Nanobody design against a homeobox-domain-containing protein from Conidiobolus coronatus

Target sequence: MNGRLRSRSQSKSFLPRRKRVTTKQLQVLNEQFKKNPFPSIEQRSKLSDILDISAKSIQIWFQNKRQTIRNNY

Starting nanobody (the binder), numbered sequentially along the chain: QVQLVESGGGLVQAGGSLRLSCAASGISLDFFDMAWYRQDPGKQRALVARISSKGSAYYDDSVKGRFTISRDNAKNTVHLQMNSLKPEDTAVYYCNARLYLLDNQYWGQGTQVTVSS

All structures and outcomes here were computed rather than measured, with each effect judged by comparing predicted interfaces.

Trial 1. Changing Phe31 to Trp in the binder's CDR1 made the modelled interaction weaker. Phe31 had packed against the target's Lys24, Gln25, Val28, Ile50 and Leu51, a largely nonpolar patch of helical surface. The Trp variant could not be placed reliably, so its contacts were unknown, but the larger indole ring may have been too bulky there. The starting design remained the baseline.

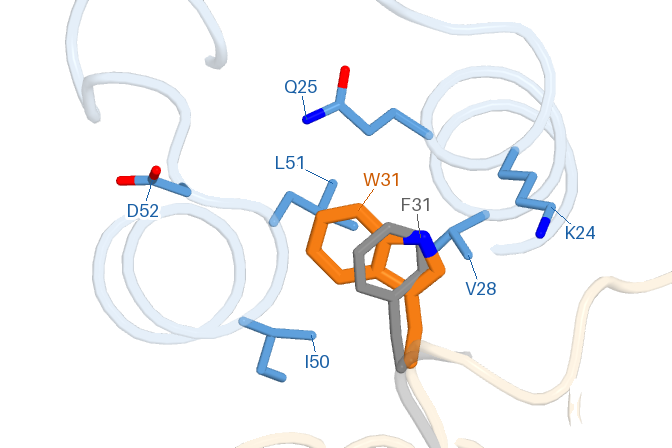
Phe31 to Trp, overlaid on the baseline pose, with the old side chain in gray, the new in orange, and target residues including Lys24, Val28, Ile50 and Leu51 in blue. Only one of the repeated predictions is pictured each time, with dashes for its possible hydrogen bonds; the discussion ignores those that don't recur across predictions.

Trial 2. With Asp30 to Tyr, also in CDR1, the modelled interface deteriorated. Asp30 had lain against the target's Lys24 and formed a salt bridge with it. No trustworthy arrangement emerged for the variant. Tyrosine has no negative charge to offer a lysine, which probably contributed, and Asp30 stayed.

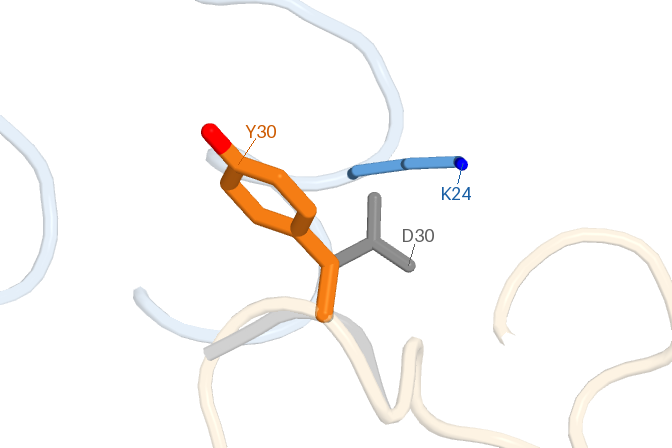
Asp30 to Tyr, overlaid on the baseline pose beside the target's Lys24.

Trial 3. Asn104 to Thr in CDR3 was predicted to boost binding. Asn104 had rested against the target's Lys35, whereas Thr104 hydrogen-bonded to the target's Gln32. The binder's Leu99 also gained packing against the target's Val28. A short side chain with a hydroxyl may have suited the glutamine while letting the loop settle against the helix. This became the baseline.

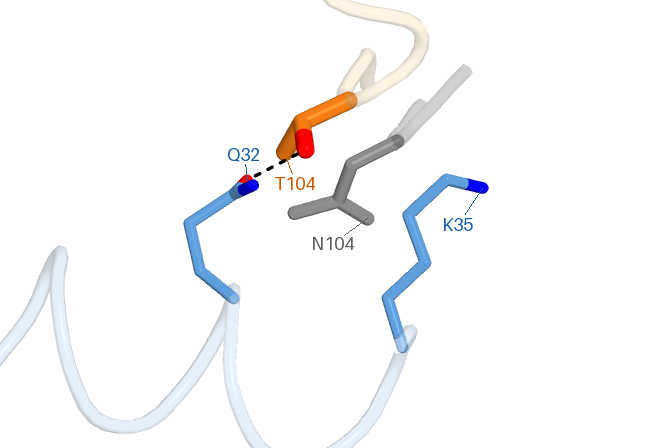
Asn104 to Thr, with the target's Gln32 and Lys35.

Trial 4. Phe31 to Met in CDR1 and Leu102 to Arg in CDR3 together made the modelled interaction much weaker. Both original residues had packed broadly, Leu102 against the target's Gln43, Lys46, Leu47 and Ile50. The variant's position on the target was uncertain. Methionine gave up a rigid ring, and arginine may have been unwelcome near a lysine and two hydrophobic residues, but their effects could not be separated. Neither was kept.

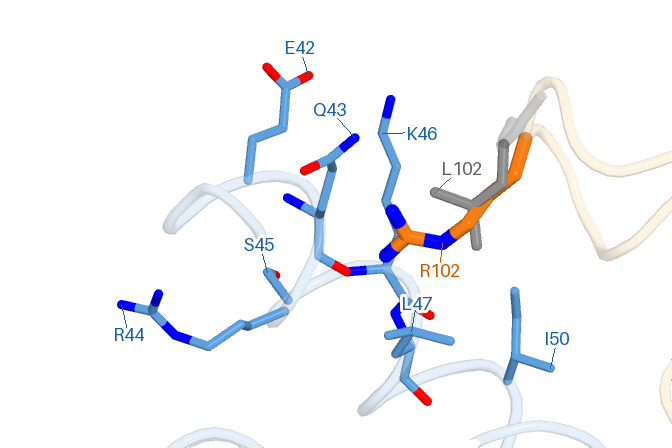
Leu102 to Arg, overlaid on the baseline pose near the target's Gln43, Lys46, Leu47 and Ile50.

Trial 5. Leu102 to Pro, on its own, was predicted to diminish binding. The model found no dependable way to dock this variant. Proline is fairly nonpolar, but it has less reach than leucine and restricts the backbone, so it may have failed to cover the target's Leu47 and Ile50 or bent CDR3 away. Leucine was retained.

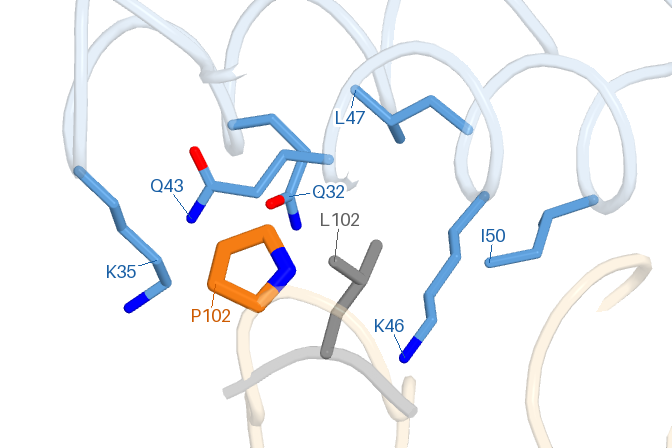
Leu102 to Pro, with target residues including Gln43, Lys46, Leu47 and Ile50.

Trial 6. The modelled interface deteriorated after Phe32 to Tyr in CDR1. Phe32 had only grazed the target's Val28, and Tyr32 made a new hydrogen bond to the target's Glu31. The binder's Tyr106 also gained packing on that glutamate, but its Ile27 lost packing there and its Leu99 came off the target's Val28. The added hydroxyl apparently disturbed more than it contributed, and the baseline stood.

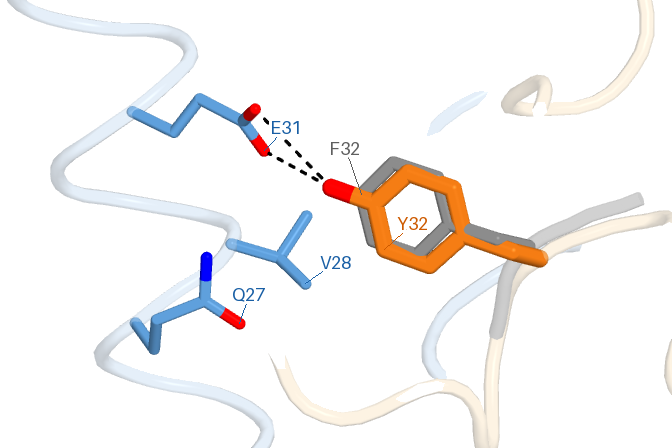
Phe32 to Tyr, with the target's Gln27, Val28 and Glu31.

Trial 7. Combining Ser28 to Lys in CDR1 with Thr104 to Ile in CDR3 was predicted to diminish binding sharply. Ser28 had packed on the target's Lys24 and made a backbone hydrogen bond to its Gln27, while Thr104 had bonded to its Gln32. The new complex was too uncertain to read. Repulsion between the two lysines or loss of the threonine hydroxyl could each have mattered. Both changes were dropped.

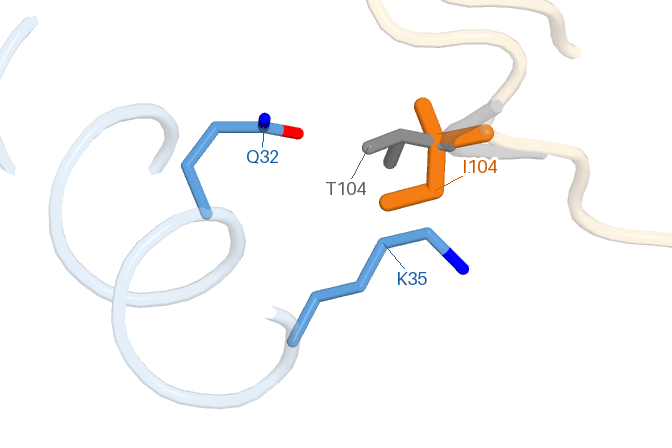
Thr104 to Ile, overlaid on the baseline pose with the target's Gln32 and Lys35.

Trial 8. Changing Tyr100 to Pro in CDR3 made the modelled interaction stronger. Despite its size, the tyrosine had only brushed the target's Ile50, whereas the proline packed against it. The compact nonpolar ring suited an isoleucine partner, and its restricted backbone may also have steadied the loop. Pro100 joined Thr104 in the baseline.

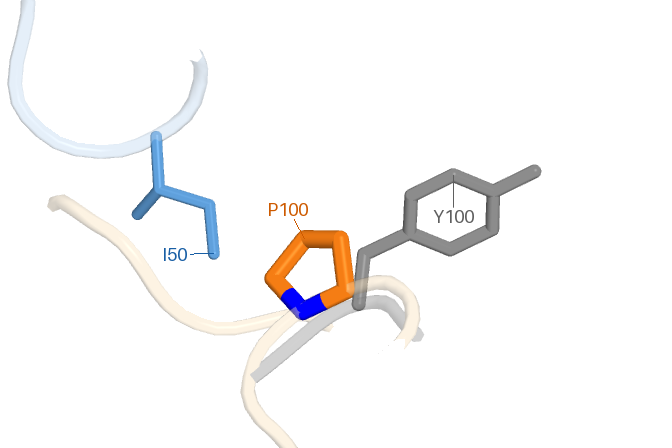
Tyr100 to Pro, beside the target's Ile50.

Trial 9. Asp30 to Pro in CDR1 made the modelled interface deteriorate badly, and no clear binding geometry was found. Like tyrosine, proline could not replace the salt bridge to the target's Lys24. It also removed a backbone NH and may have distorted the loop next to the binder's Phe31, which could account for the larger penalty. The baseline kept Asp30.

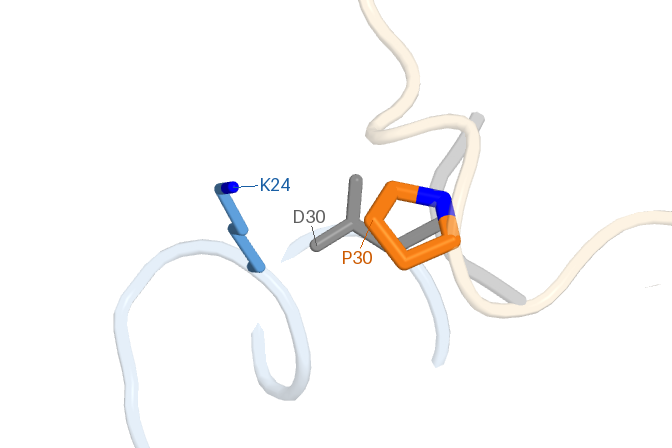
Asp30 to Pro, overlaid on the baseline pose near the target's Lys24.

Trial 10. Ile27 to Thr in CDR1, paired with Asp103 to Ala in CDR3, left the modelled interaction weaker. Ile27 had packed against the target's Val28 and Glu31, while the smaller, more polar threonine only skimmed the target's Gln27 and Val28. Binder position 103 had no consistent target contact before or after. Lost packing was the more visible explanation, although an indirect effect of Ala103 remained possible. The pair was discarded.

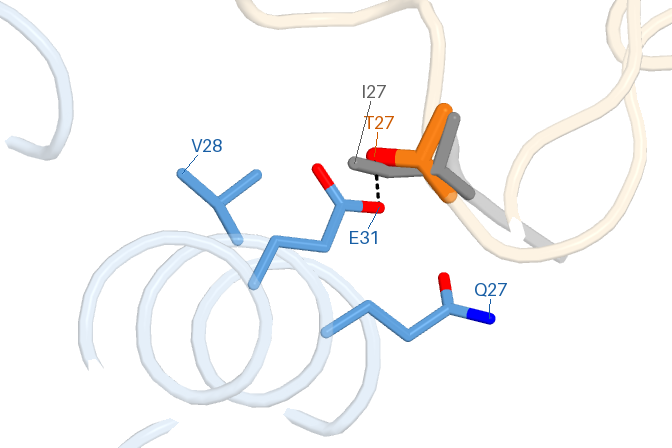
Ile27 to Thr, with the target's Gln27, Val28 and Glu31.

Trial 11. With Ser28 to Ala in CDR1 and Leu101 to Gly in CDR3, the modelled interface improved. Ala28 preserved the packing on the target's Lys24 and the backbone hydrogen bond to its Gln27, so neither required the serine hydroxyl. Leu101 had packed on the target's Lys46 and hydrogen-bonded to it through the backbone, but Gly101 hardly reached it. The binder's Ile27 gained packing on the target's Gln27. These contacts did not readily explain the gain, and neither change could be credited alone. Both entered the baseline.

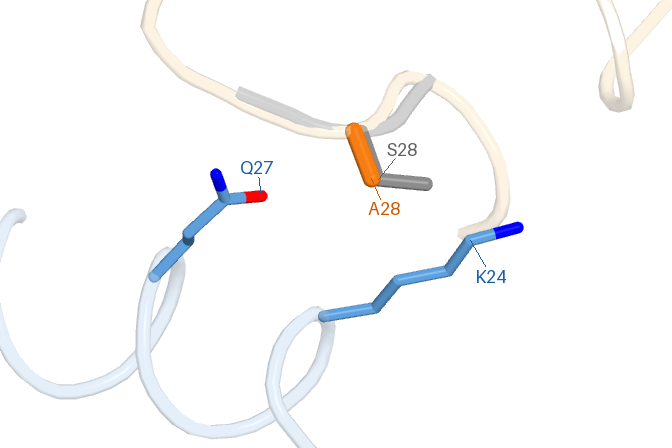
Ser28 to Ala, with the target's Lys24 and Gln27.

Trial 12. Phe31 to Tyr in CDR1 together with Leu102 to Glu in CDR3 was predicted to diminish binding greatly. Tyr31 kept most of the phenylalanine's partners but lost the target's Val28. Glu102 gave up the leucine's packing and merely grazed the target's Gln32, Gln43 and Lys46, forming no salt bridge. The binder's Pro100 also came off the target's Ile50. Adding polarity at two nonpolar contacts probably caused the decline, in unknown shares, and neither change was carried forward.

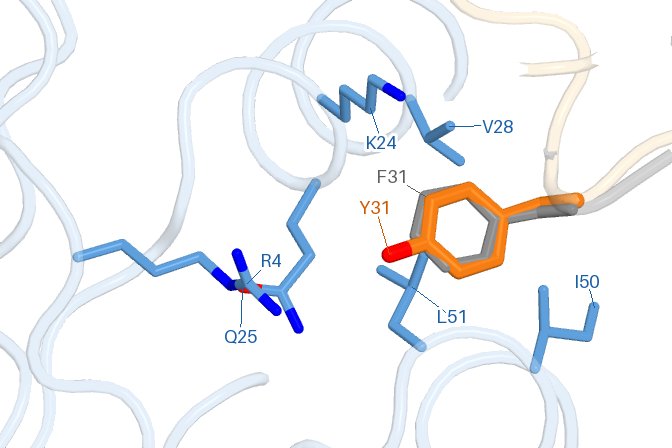
Phe31 to Tyr, with target residues including Lys24, Gln25, Val28, Ile50 and Leu51.

Trial 13. The modelled interaction became far weaker with Asp30 to Trp in CDR1 and Leu99 to His in CDR3. Leu99 had spanned the target's Val28, Gln32 and Ile50, and Asp30 had paired with its Lys24. The variant had no reliable placement. Tryptophan removed the charge, and the polar histidine ring was plausibly a poor match for valine and isoleucine, so either could have been responsible. The baseline was unchanged.

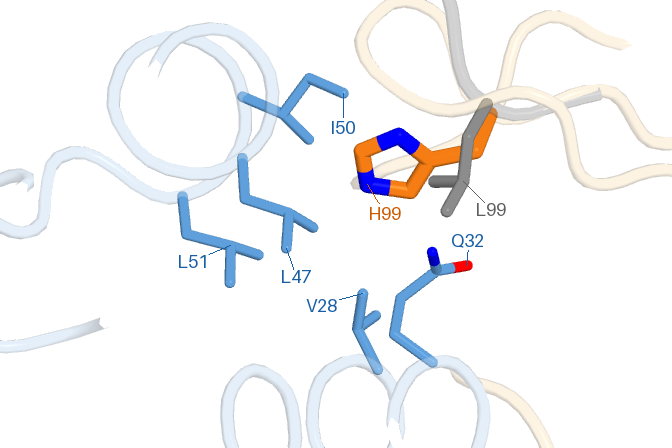
Leu99 to His, overlaid on the baseline pose with target residues including Val28, Gln32 and Ile50.

Trial 14. Phe32 to Tyr, tried again on the updated baseline, made the modelled interface deteriorate. This time the phenylalanine's light touch on the target's Val28 gave way to no lasting contact. The binder's Val2, in the framework, lost the target's Glu31, and its Ile27 lost the target's Gln27 and Val28. Both tyrosine trials thus cost neighbouring contacts, suggesting that Phe32 helped position CDR1. It stayed in place.

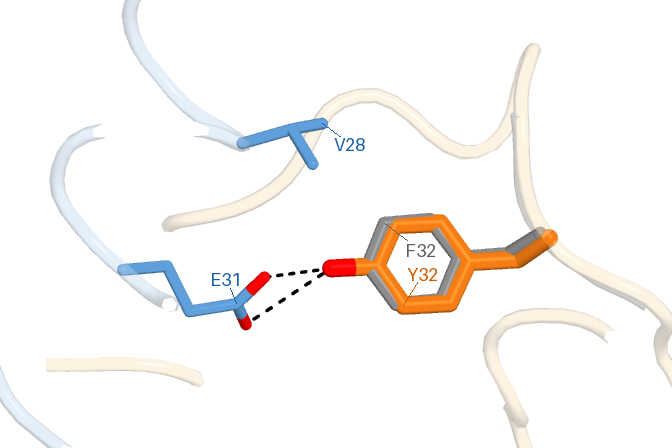
Phe32 to Tyr, with the target's Val28 and Glu31.

Trial 15. Asp30 to Thr was predicted to diminish binding. The neutral threonine neither paired with the target's Lys24 nor held any other steady contact. The binder's Ala28 also lost its backbone hydrogen bond to the target's Gln27, and its Leu99 and Leu102 lost the target's Gln32 and Ile50, respectively. Since even a small polar replacement fared worse, the missing charge seemed the common problem at this position. Asp30 was kept.

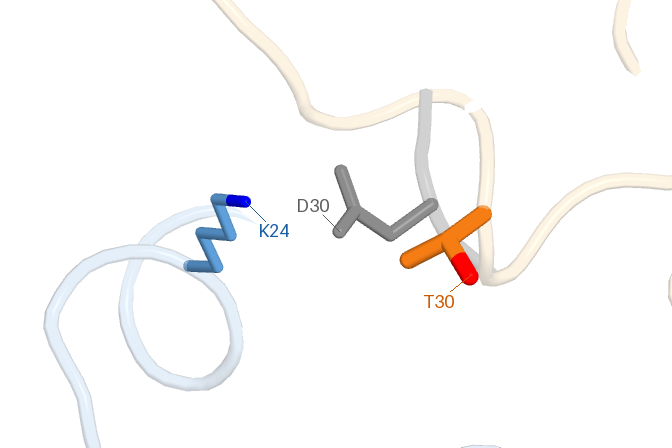
Asp30 to Thr, beside the target's Lys24.

Trial 16. Making Phe32 to Leu in CDR1 alongside Leu102 to Ile in CDR3 left the modelled interaction much weaker. Leu32 had no stable contact with the target, and Ile102 retained the target's Lys46, Leu47 and Ile50 but lost its Gln43. The binder's Ile27 also slipped off the target's Gln27. New hydrogen bonds to the target's Lys35, from the binder's Asp103 backbone and Thr104, did not compensate. Shape may have mattered as well as hydrophobicity, though these modest losses explained the size of the drop poorly. Neither change was adopted.

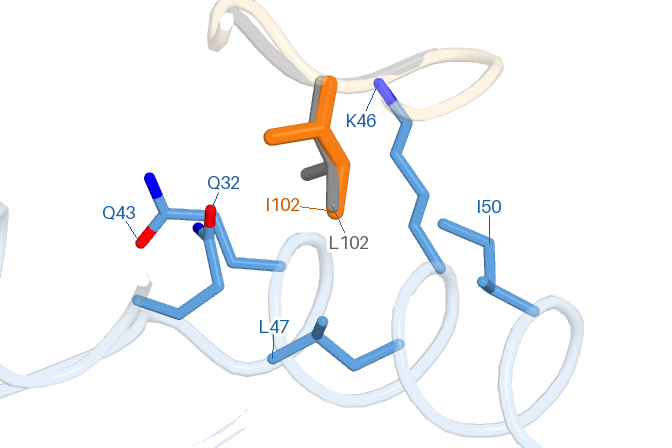
Leu102 to Ile, with the target's Gln32, Gln43, Lys46, Leu47 and Ile50.

Trial 17. After Tyr106 to Arg in CDR3, the modelled interface deteriorated. The tyrosine's hydrogen bond to the target's Glu31 became a salt bridge, but the arginine also sat close to the target's positively charged Lys34. The binder's Ile27, Leu99 and Leu102 lost packing on the target's Val28, Gln32 and Ile50, respectively. Repulsion and looser packing probably outweighed the new ion pair, so Tyr106 remained.

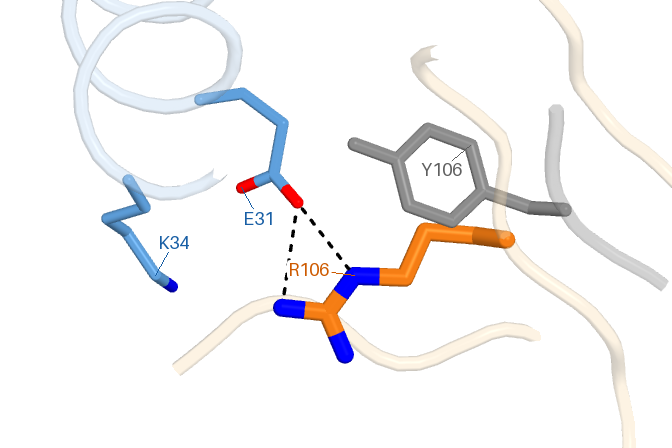
Tyr106 to Arg, with the target's Glu31 and Lys34.

The best design was the baseline from trial 11, carrying Ser28 to Ala, Tyr100 to Pro, Leu101 to Gly and Asn104 to Thr. Its interface was confidently modelled, and its predicted binding was far stronger than the starting design's.

Final sequence: QVQLVESGGGLVQAGGSLRLSCAASGIALDFFDMAWYRQDPGKQRALVARISSKGSAYYDDSVKGRFTISRDNAKNTVHLQMNSLKPEDTAVYYCNARLPGLDTQYWGQGTQVTVSS

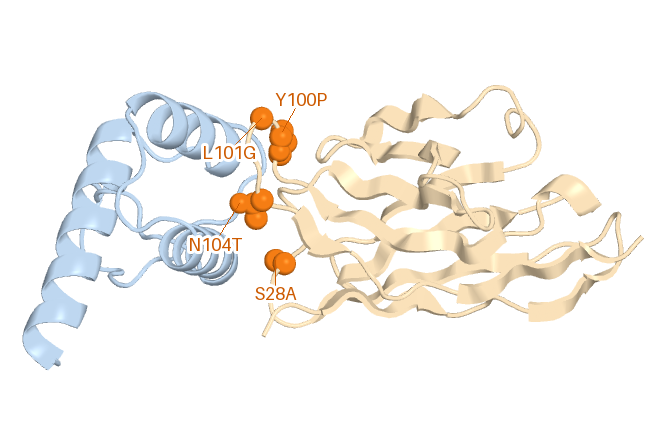
The whole final complex, with the target in pale blue, the binder in pale orange and the side chains that differ from the start as orange spheres.

For this target, the predictions favored close-fitting nonpolar side chains over the helical patch formed by Val28, Leu47, Ile50 and Leu51. The binder covered it with Phe31, Ile27, Leu99, Pro100 and Leu102, while Phe32 seemed to help indirectly. Around that patch, they favored a negative charge at binder position 30 for the target's Lys24, threonine at 104 for its Gln32, and a neutral hydrogen-bond donor, Tyr106, for its Glu31. Small residues at binder positions 28 and 101 were favored as a pair, with the backbone at 28 still bonding to the target's Gln27.

The predictions argued against removing the binder's Asp30 charge, enlarging its Phe31, adding a hydroxyl to its Phe32, or putting proline at its positions 30 or 102. They also disfavored polar replacements for the nonpolar contacts and positive charges near the target's lysines, though most of that evidence came from paired changes. An added hydrogen bond or salt bridge did not pay off in the models when it came at the expense of existing packing.